The target is a Trm112 family protein from Pseudomonadota.

Target sequence: MDTKHLDMIVCPVTKSPLQHLDSERLAQMNTAIDAGGVHNHAEQSVSESLGEALVTHDGRVIYPIVDGIPILLEEESIDWNQIVE

Starting antibody Fv, numbered sequentially along each chain: VH: QVQLVQSGAEVKETGESLNISCKVSGNSSTYNWISWVRQMPGNGLEWMGRILPGNSATNYRPSFQGHVTISADKSTSTAYLQWRSLKASDTAMYYCARIDWEIDPETYTLTIYAIWGQGTMVTVSS VL: EIVMTQSPLTLPVTPGAPASISCRSSQSIKEIGGLIFLDWYLQKPGQSPQLLIYLASNRVSGVPDRFSGSGSGTDFTLKISRVEAEDVGVYYCMQIGRGSDFGQGTRLEIK

The two are predicted to dock like this:
């Protein structure tokens, strides 16, 4: 079996398990990205919609997956609280 | 081990429809993009488009948009490349490919590898 | 679409000699957090393409260390420190994006 089970992937900062961001929350995030108010942890503007993402189990920290590559870097992560607001 | 197994060679005439397949064996993940790549006889590789089976998101090279359809069936772990009406210039070898990744849970080292199908030769006569 | 231009298109090499293949893009290749979205492939005669180098400089497991990739922006290079007979084939660079693009290919030959 391929070892790409998502329950085996953890957040590099908190060591929390990661899961795919569901389609409803991904759409909410992309709406906020299109509106221009989303920044990553490095305070850089996120300007491109995401096709997929990973999120911590608590729903707080989002890691983009860009063109099939998971970007598991704290500086590229997105705090979900800015999306809900 | 993950393998991409493509359907067999096809001999067709212009104007006919065609559907070729790429079955993923060994791992049923729907979170890996599957790409289709064309290689015309004696020519280089040409990326055609891709699909993410989990949500059916697709992207096409503009020159192929409207000429081919890329689809996937999650229940059978199979991606498809379809023509409604073949042209002689569609004569080529067609590959499917999937980019996989692994992350070491202790070191967070990202490893990328690619899995290619064996190719499907399509011959279109006028 | 990004035009990927390789040079040379045909590269005859004496066994044991170094080889260098250039890949230039019509616009900057995507880079996120130091990850440069450019791959190198080899297609040996009669075979499917195989990935050699991913994200500009990372060797796929099992690829000999005589292969190395480098570059950023619009200018990328694949080097083979000592060409062996098994290295014969066509080498392609490829940019990774929502749409992807291959270079024209460089045919490596033993002379």
């Amino acid at each position: 079996m391929d070892t790409k089970h998502l329950d085996m992937i953890v957040c590099p900062v908190t060591k929390s398990p990661l899961q795919h961001l569901d389609s409803e929350r991904l759409a909410q995030m992309n709406t906020a990205i299109d509106a221009g108010g989303v920044h990553n942890h490095a305070e850089q503007s996120v300007s491109e919609s995401l096709g997929e993402a990973l999120v911590t189990h608590d729903g707080r920290v989002i890691y983009p997956i860009v063109d099939g590559i998971p970007i598991l870097l704290e500086e590229e992560s997105i705090d979900w609280n800015q999306i809900v607001e | 081990q993950v393998q991409l197994v493509q359907s067999g060679a096809e001999v067709k005439e212009t104007g006919e429809s065609l559907n070729i397949s790429c079955k993923v064996s060994g791992n049923s993940s729907t979170y890996n993009w599957i790409s289709w790549v064309r290689q015309m006889p004696g020519n280089g590789l040409e990326w055609m488009g891709r699909i993410l089976p989990g949500n059916s998101a697709t992207n096409y090279r503009p020159s192929f948009q409207g000429h081919v359809t890329i689809s996937a069936d999650k229940s059978t772990s199979t991606a498809y490349l379809q023509w409604r009406s073949l042209k002689a210039s569609d004569t080529a070898m067609y590959y499917c490919a999937r980019i996989d990744w692994e992350i070491d849970p202790e070191t967070y080292t990202l490893t990328i590898y690619a899995i290619w199908g064996q190719g499907t030769m399509v011959t279109v006569s006028s | 679409e990004i035009v990927m231009t390789q040079s040379p298109l045909t590269l005859p090499v004496t066994p044991g000699a170094p080889a260098s293949i250039s890949c230039r893009s019509s616009q900057s290749i995507k880079e996120i957090g130091g990850l440069i979205f450019l791959d190198w492939y080899l297609q040996k005669p009669g075979q499917s393409p195989q990935l050699l180098i991913y994200l500009a400089s990372n060797r796929v497991s099992g690829v000999p260390d005589r292969f190395s990739g480098s570059g950023s922006g619009t200018d990328f290079t694949l080097k083979i420190s000592r060409v062996e007979a098994e290295d014969v084939g066509v080498y392609y660079c490829m940019q990774i994006g929502r749409g992807s693009d291959f270079g024209q290919g460089t045919r490596l030959e033993i002379k």

All structures and binding effects here are inferred by computation, not observed in experiments.

The first step combines VH D100P, VH T109S and VL K30R. Neither VH residue has a steady target contact, while K30 lies against target V66 and forms a salt bridge with target D67. Grafting these onto the starting design, our baseline, greatly loosens its predicted grip. No reliable pose emerges. Arginine keeps the charge, so the cause may be its bulkier tip or a proline distorting CDR-H3.

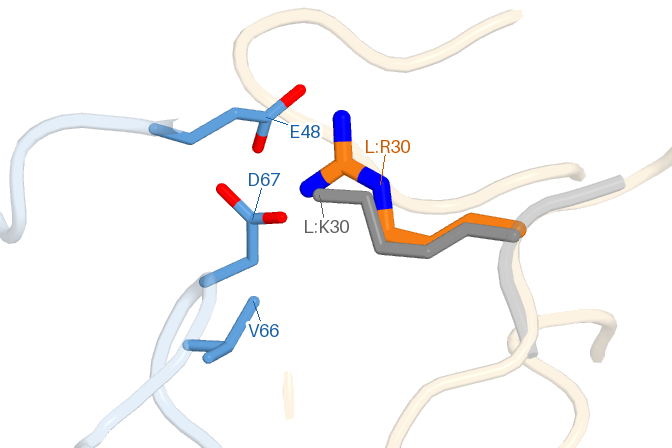
VL K30R, overlaid on the earlier pose near target E48, V66 and D67, with the old side chain gray, the new one orange and target residues blue. The close-ups each come from a single predicted structure, whose polar contacts are dashed; the discussion ignores those that don't recur across predictions.

Next the binder is changed by VH G26S, at a position with no steady contact, and VL R98K, where the backbone hydrogen-bonds to target D67. The prediction is enhanced binding, and this becomes the baseline. K98 keeps the bond and the positive charge, and S26 stays off the target, so the contacts do not explain the gain.

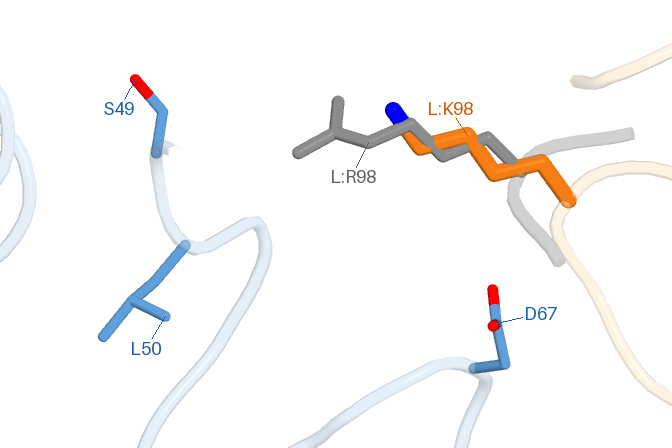
VL R98K beside target S49, L50 and D67.

Step three brings VH L52Y, VH W101F and VL G99P. L52 rests on target E52, and G99 has no steady contact. W101 covers target I9, L54 and P70 and hydrogen-bonds to the backbone of target G68. The computed call is that binding is down. Y52 adds a hydrogen bond to E52, but F101 keeps only I9 and P70, and VH Y31 leaves target H20. The smaller ring, lacking the indole NH, may fill this site less well.

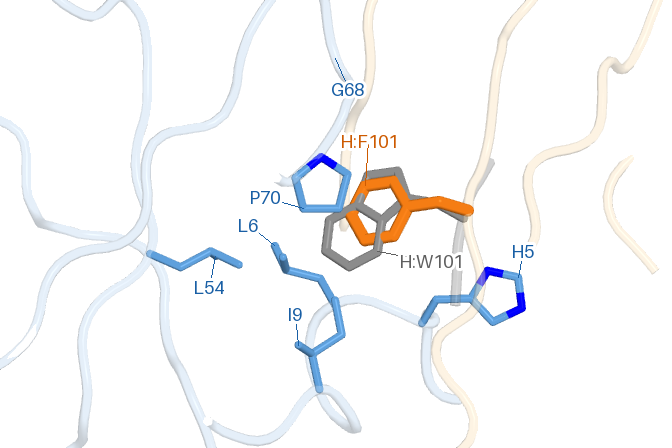
VH W101F among target H5, L6, I9, L54, G68 and P70.

Then come VL F37L, I96P and K98G. F37 sits on target V66, I69 and I71, I96 grazes target D67, and K98 makes its backbone bond there. Modelling the trio suggests much poorer binding. The variant finds no dependable pose. Leucine offers the hydrophobic patch less surface, and proline and glycine could reshape CDR-L3 beside D67.

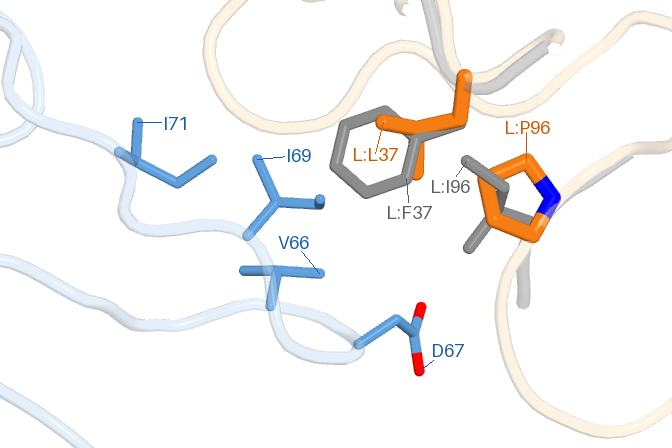
VL F37L and I96P, overlaid on the earlier pose near target V66, D67, I69 and I71.

VH P105L and VL G97P replace residues that only brush target V10 and D67, respectively. Grafting them onto the baseline sharply weakens the modelled grip. The pose shifts, L105 has no steady contact, and VH I103 and Y108 lose target I9 and V10, despite new contacts elsewhere. Removing one proline and adding another plausibly changes how both loops present their side chains.

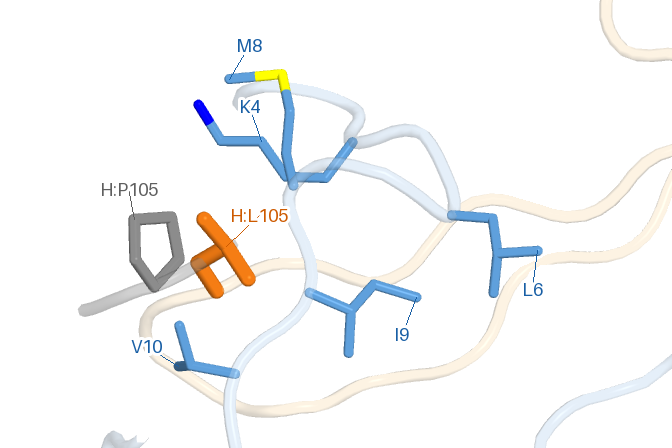
VH P105L near target K4, L6, M8, I9 and V10.

The sixth step is VH P105E with VL K30Y and F37L, altering the light touch on target V10, the salt bridge to target D67 and the ring over target V66, I69 and I71. What follows is a large predicted impairment. The model cannot place the binder with confidence. Losing a charge pair and hydrophobic surface together could account for that.

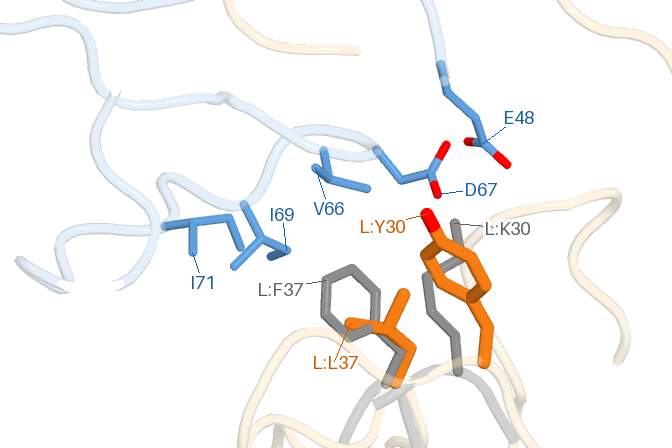
VL K30Y and F37L, overlaid on the earlier pose near target E48, V66, D67, I69 and I71.

Now take VH Y108N and VL F37W. Y108 lies across target V10, P12 and K15, and F37 occupies the patch around target I69. The call from the model is that binding is far down. Again the pose is unresolved. Asparagine is probably too short and polar for its site, and tryptophan may be too large for the other.

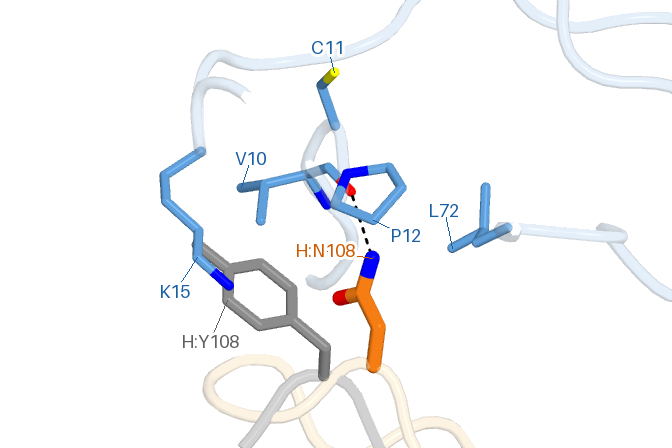
VH Y108N near target V10, C11, P12, K15 and L72.

VH Y31S changes the ring against target H20, and VL K98E the residue whose backbone binds target D67. Assessing the pair suggests much poorer binding. In a shifted pose, S31 just reaches target M1 and D2, E98 has no steady contact, and VH L110 leaves target P70. Repulsion between E98 and D67 is a reasonable suspect, though the lost ring may matter too.

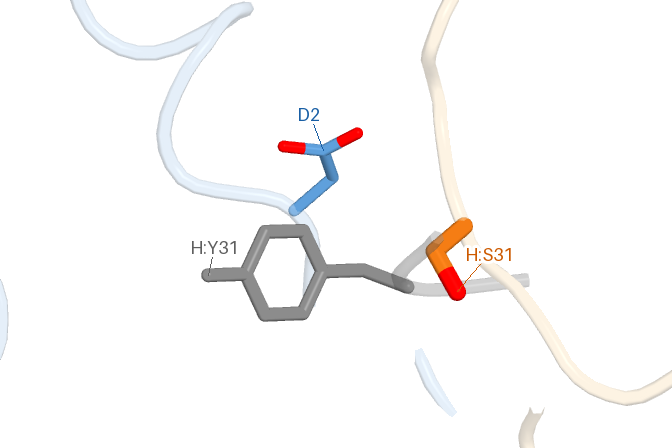
VH Y31S near target D2, with the old binder overlaid on the new pose.

Step nine pairs VH Y108M, at the contact with target V10, P12 and K15, with VL I32L, where isoleucine meets target V66, I71 and E76. Adding them to the baseline loosens the predicted grip. The binder moves, M108 meets target M8 instead, and L32 loses I71. Leucine's different branching may fit poorly, but the two effects are not separated.

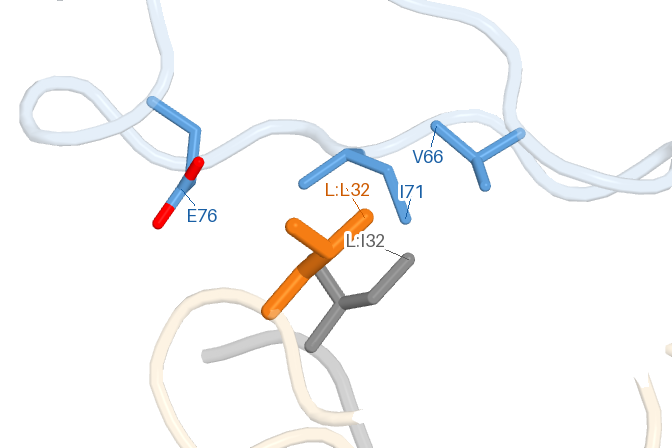
VL I32L beside target V66, I71 and E76.

The binder next receives VH W101S and VL I96T. W101 spans target I9, L54 and P70 and bonds to G68, while I96 skims target D67. Computed binding is severely impaired. S101 keeps the G68 bond and T96 gains one to D67, but the hydrophobic contacts at 101 vanish, the pose shifts and VL K30 loses its salt bridge. Hydrogen bonds seem a poor substitute for the buried ring.

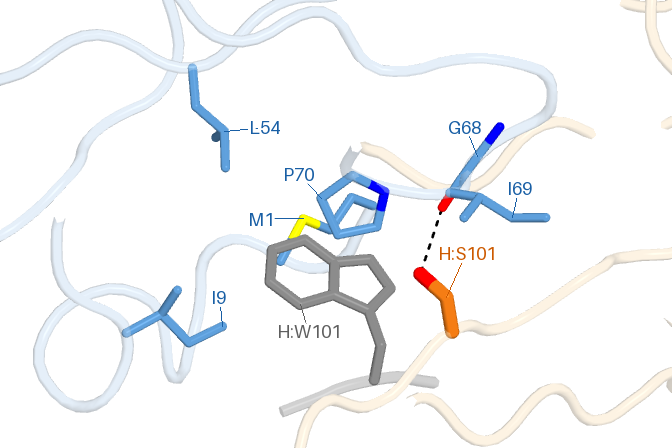
VH W101S among target M1, I9, L54, G68, I69 and P70.

With VH Y31I, VH L52V and VL L35R, the old residues contact target H20, target E52, and target I71 and L73, respectively. The predicted call is a steep drop in binding. No convincing pose remains. Arginine would put a charge against two aliphatic side chains, and both VH replacements have shorter reach.

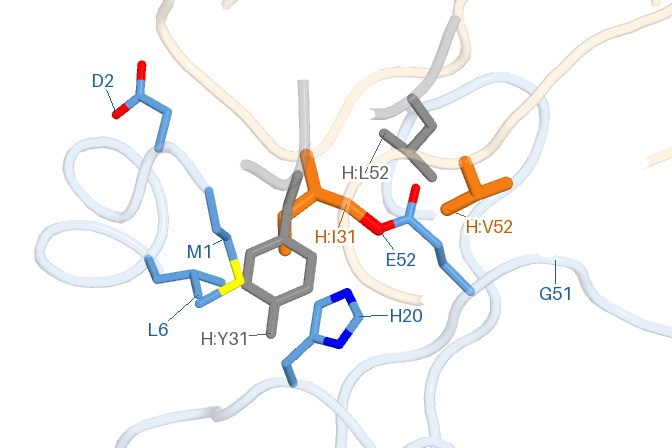
VH Y31I and L52V near target M1, D2, L6, H20, G51 and E52.

Step twelve combines VH N55G with VL K30N and F37L. N55 grazes target G51, K30 pairs with target D67, and F37 covers target V66, I69 and I71. Modelling suggests far weaker binding. The pose shifts, leaving G55 without steady contact, N30 against target E48 and L37 only brushing V66. This fits a need for both the charge and the ring, although neither is tested alone.

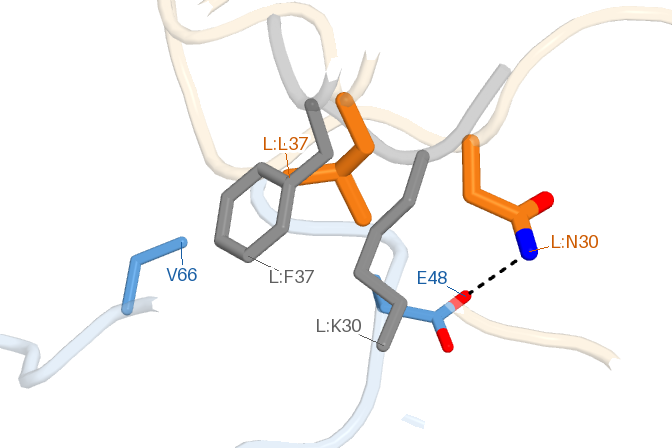
VL F37L and K30N near target E48 and V66, with the old binder overlaid on the new pose.

VH S29F, E102Y and Y108M come next. S29 and E102 have no steady contacts, while Y108 lies on target V10, P12 and K15. Grafting these on improves the predicted grip and gives a new baseline. M108 keeps all three partners, Y102 reaches target H5, and F29 makes no steady contact. VL L55 picks up target I69, while VH W101 loses its G68 bond and VH I103 loses target I9. Removing a negative charge near this acidic target may help. Y108M also appeared in step nine's weaker variant, so methionine looks tolerated without clearly driving the gain.

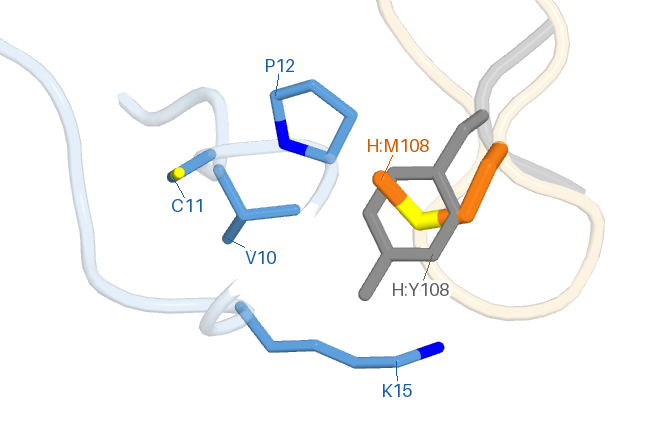
VH Y108M against target V10, C11, P12 and K15.

The binder is then changed by VH L52F, VH I103Y and VL L55I, at residues touching target E52, L72 and I69, respectively. A large impairment is predicted. Yet all three contacts persist, Y103 adds target I9 and V10, and VH W101 regains its G68 bond. The contacts do not explain the loss, though the bulkier rings might introduce strain.

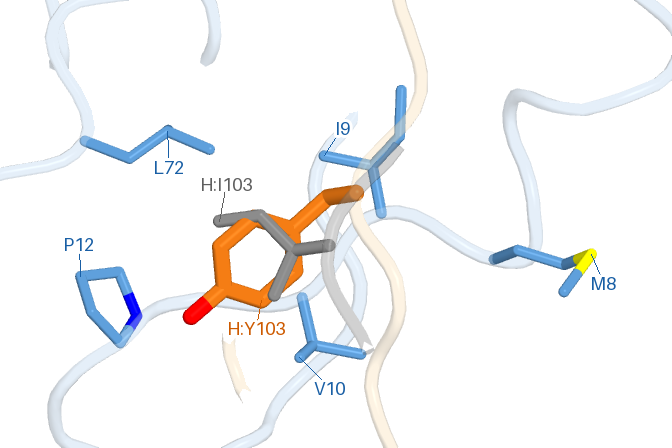
VH I103Y among target M8, I9, V10, P12 and L72.

Consider VH R50E with VL G33D. R50 forms a salt bridge with target D67, and G33 lies just within reach of target L73, E75 and E76. The computed call is that binding falls heavily. No pose can be trusted. Both mutations put a carboxylate beside target carboxylates, so repulsion is the likely cause.

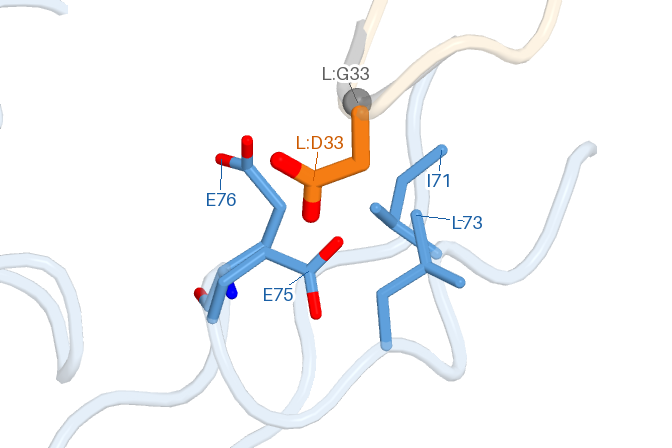
VL G33D, overlaid on the earlier pose near target I71, L73, E75 and E76.

VH Y102S and I103M alter the residues lying on target H5 and L72, respectively. Modelling them suggests better binding, and both are kept. S102 only grazes target I9, but M103 spans target I9, V10 and L72. VH L110 also gains L72, while VH W101 loses target L54. Tyrosine at 103 reached the same three residues in a much weaker variant, so methionine's flexibility may be what suits this surface, though S102 could share the credit.

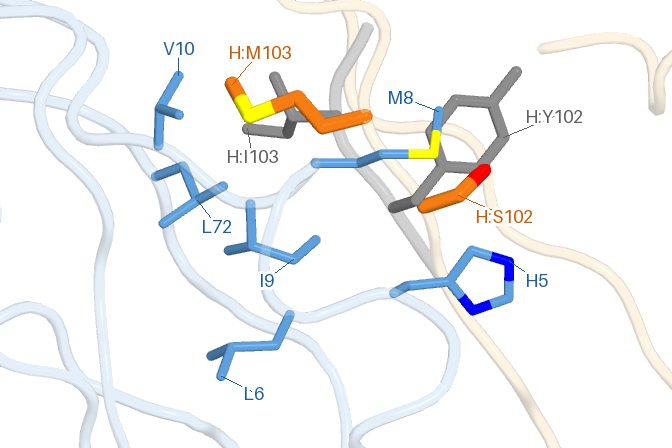
VH I103M and Y102S near target H5, L6, M8, I9, V10 and L72.

This last baseline is the best design, with a confidently modelled interface and predicted binding far better than the start. It carries VH G26S, S29F, E102S, I103M and Y108M, plus VL R98K.

Final sequence: VH: QVQLVQSGAEVKETGESLNISCKVSSNSFTYNWISWVRQMPGNGLEWMGRILPGNSATNYRPSFQGHVTISADKSTSTAYLQWRSLKASDTAMYYCARIDWSMDPETMTLTIYAIWGQGTMVTVSS VL: EIVMTQSPLTLPVTPGAPASISCRSSQSIKEIGGLIFLDWYLQKPGQSPQLLIYLASNRVSGVPDRFSGSGSGTDFTLKISRVEAEDVGVYYCMQIGKGSDFGQGTRLEIK

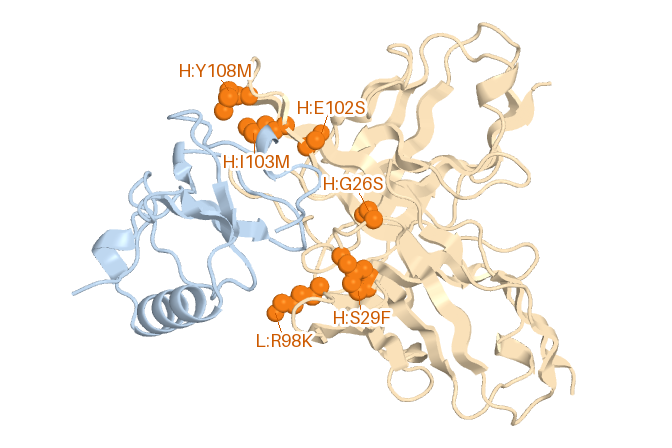
The final complex, with the target pale blue, the binder pale orange and side chains that differ from the start as orange spheres.

The predictions favor broad hydrophobic cover with positive charge around target D67, although no mutation was tested singly. In CDR-H3, that means the large VH W101 on target I9 and P70, flexible nonpolar VH M103 and M108 around target V10, and aliphatic VH L110 and I112 on target P70, L72 and I69. A small neutral residue suffices at VH 102. The target's V66, I69, I71 and L73 patch is best served by VL F37 with aliphatic I32, L35 and L55.

Target D67 favors salt bridges from VH R50 and VL K30, plus the backbone bond from VL K98. At the edge, VH Y31 meets target H20, and VH W33 and L52 meet target E52. The predictions argue against acids near target D67, E75 or E76, polar or charged replacements on the hydrophobic patches, new prolines in either CDR3, shrinking VH W101 and resizing VL F37. Extra contacts alone do not ensure better predicted binding.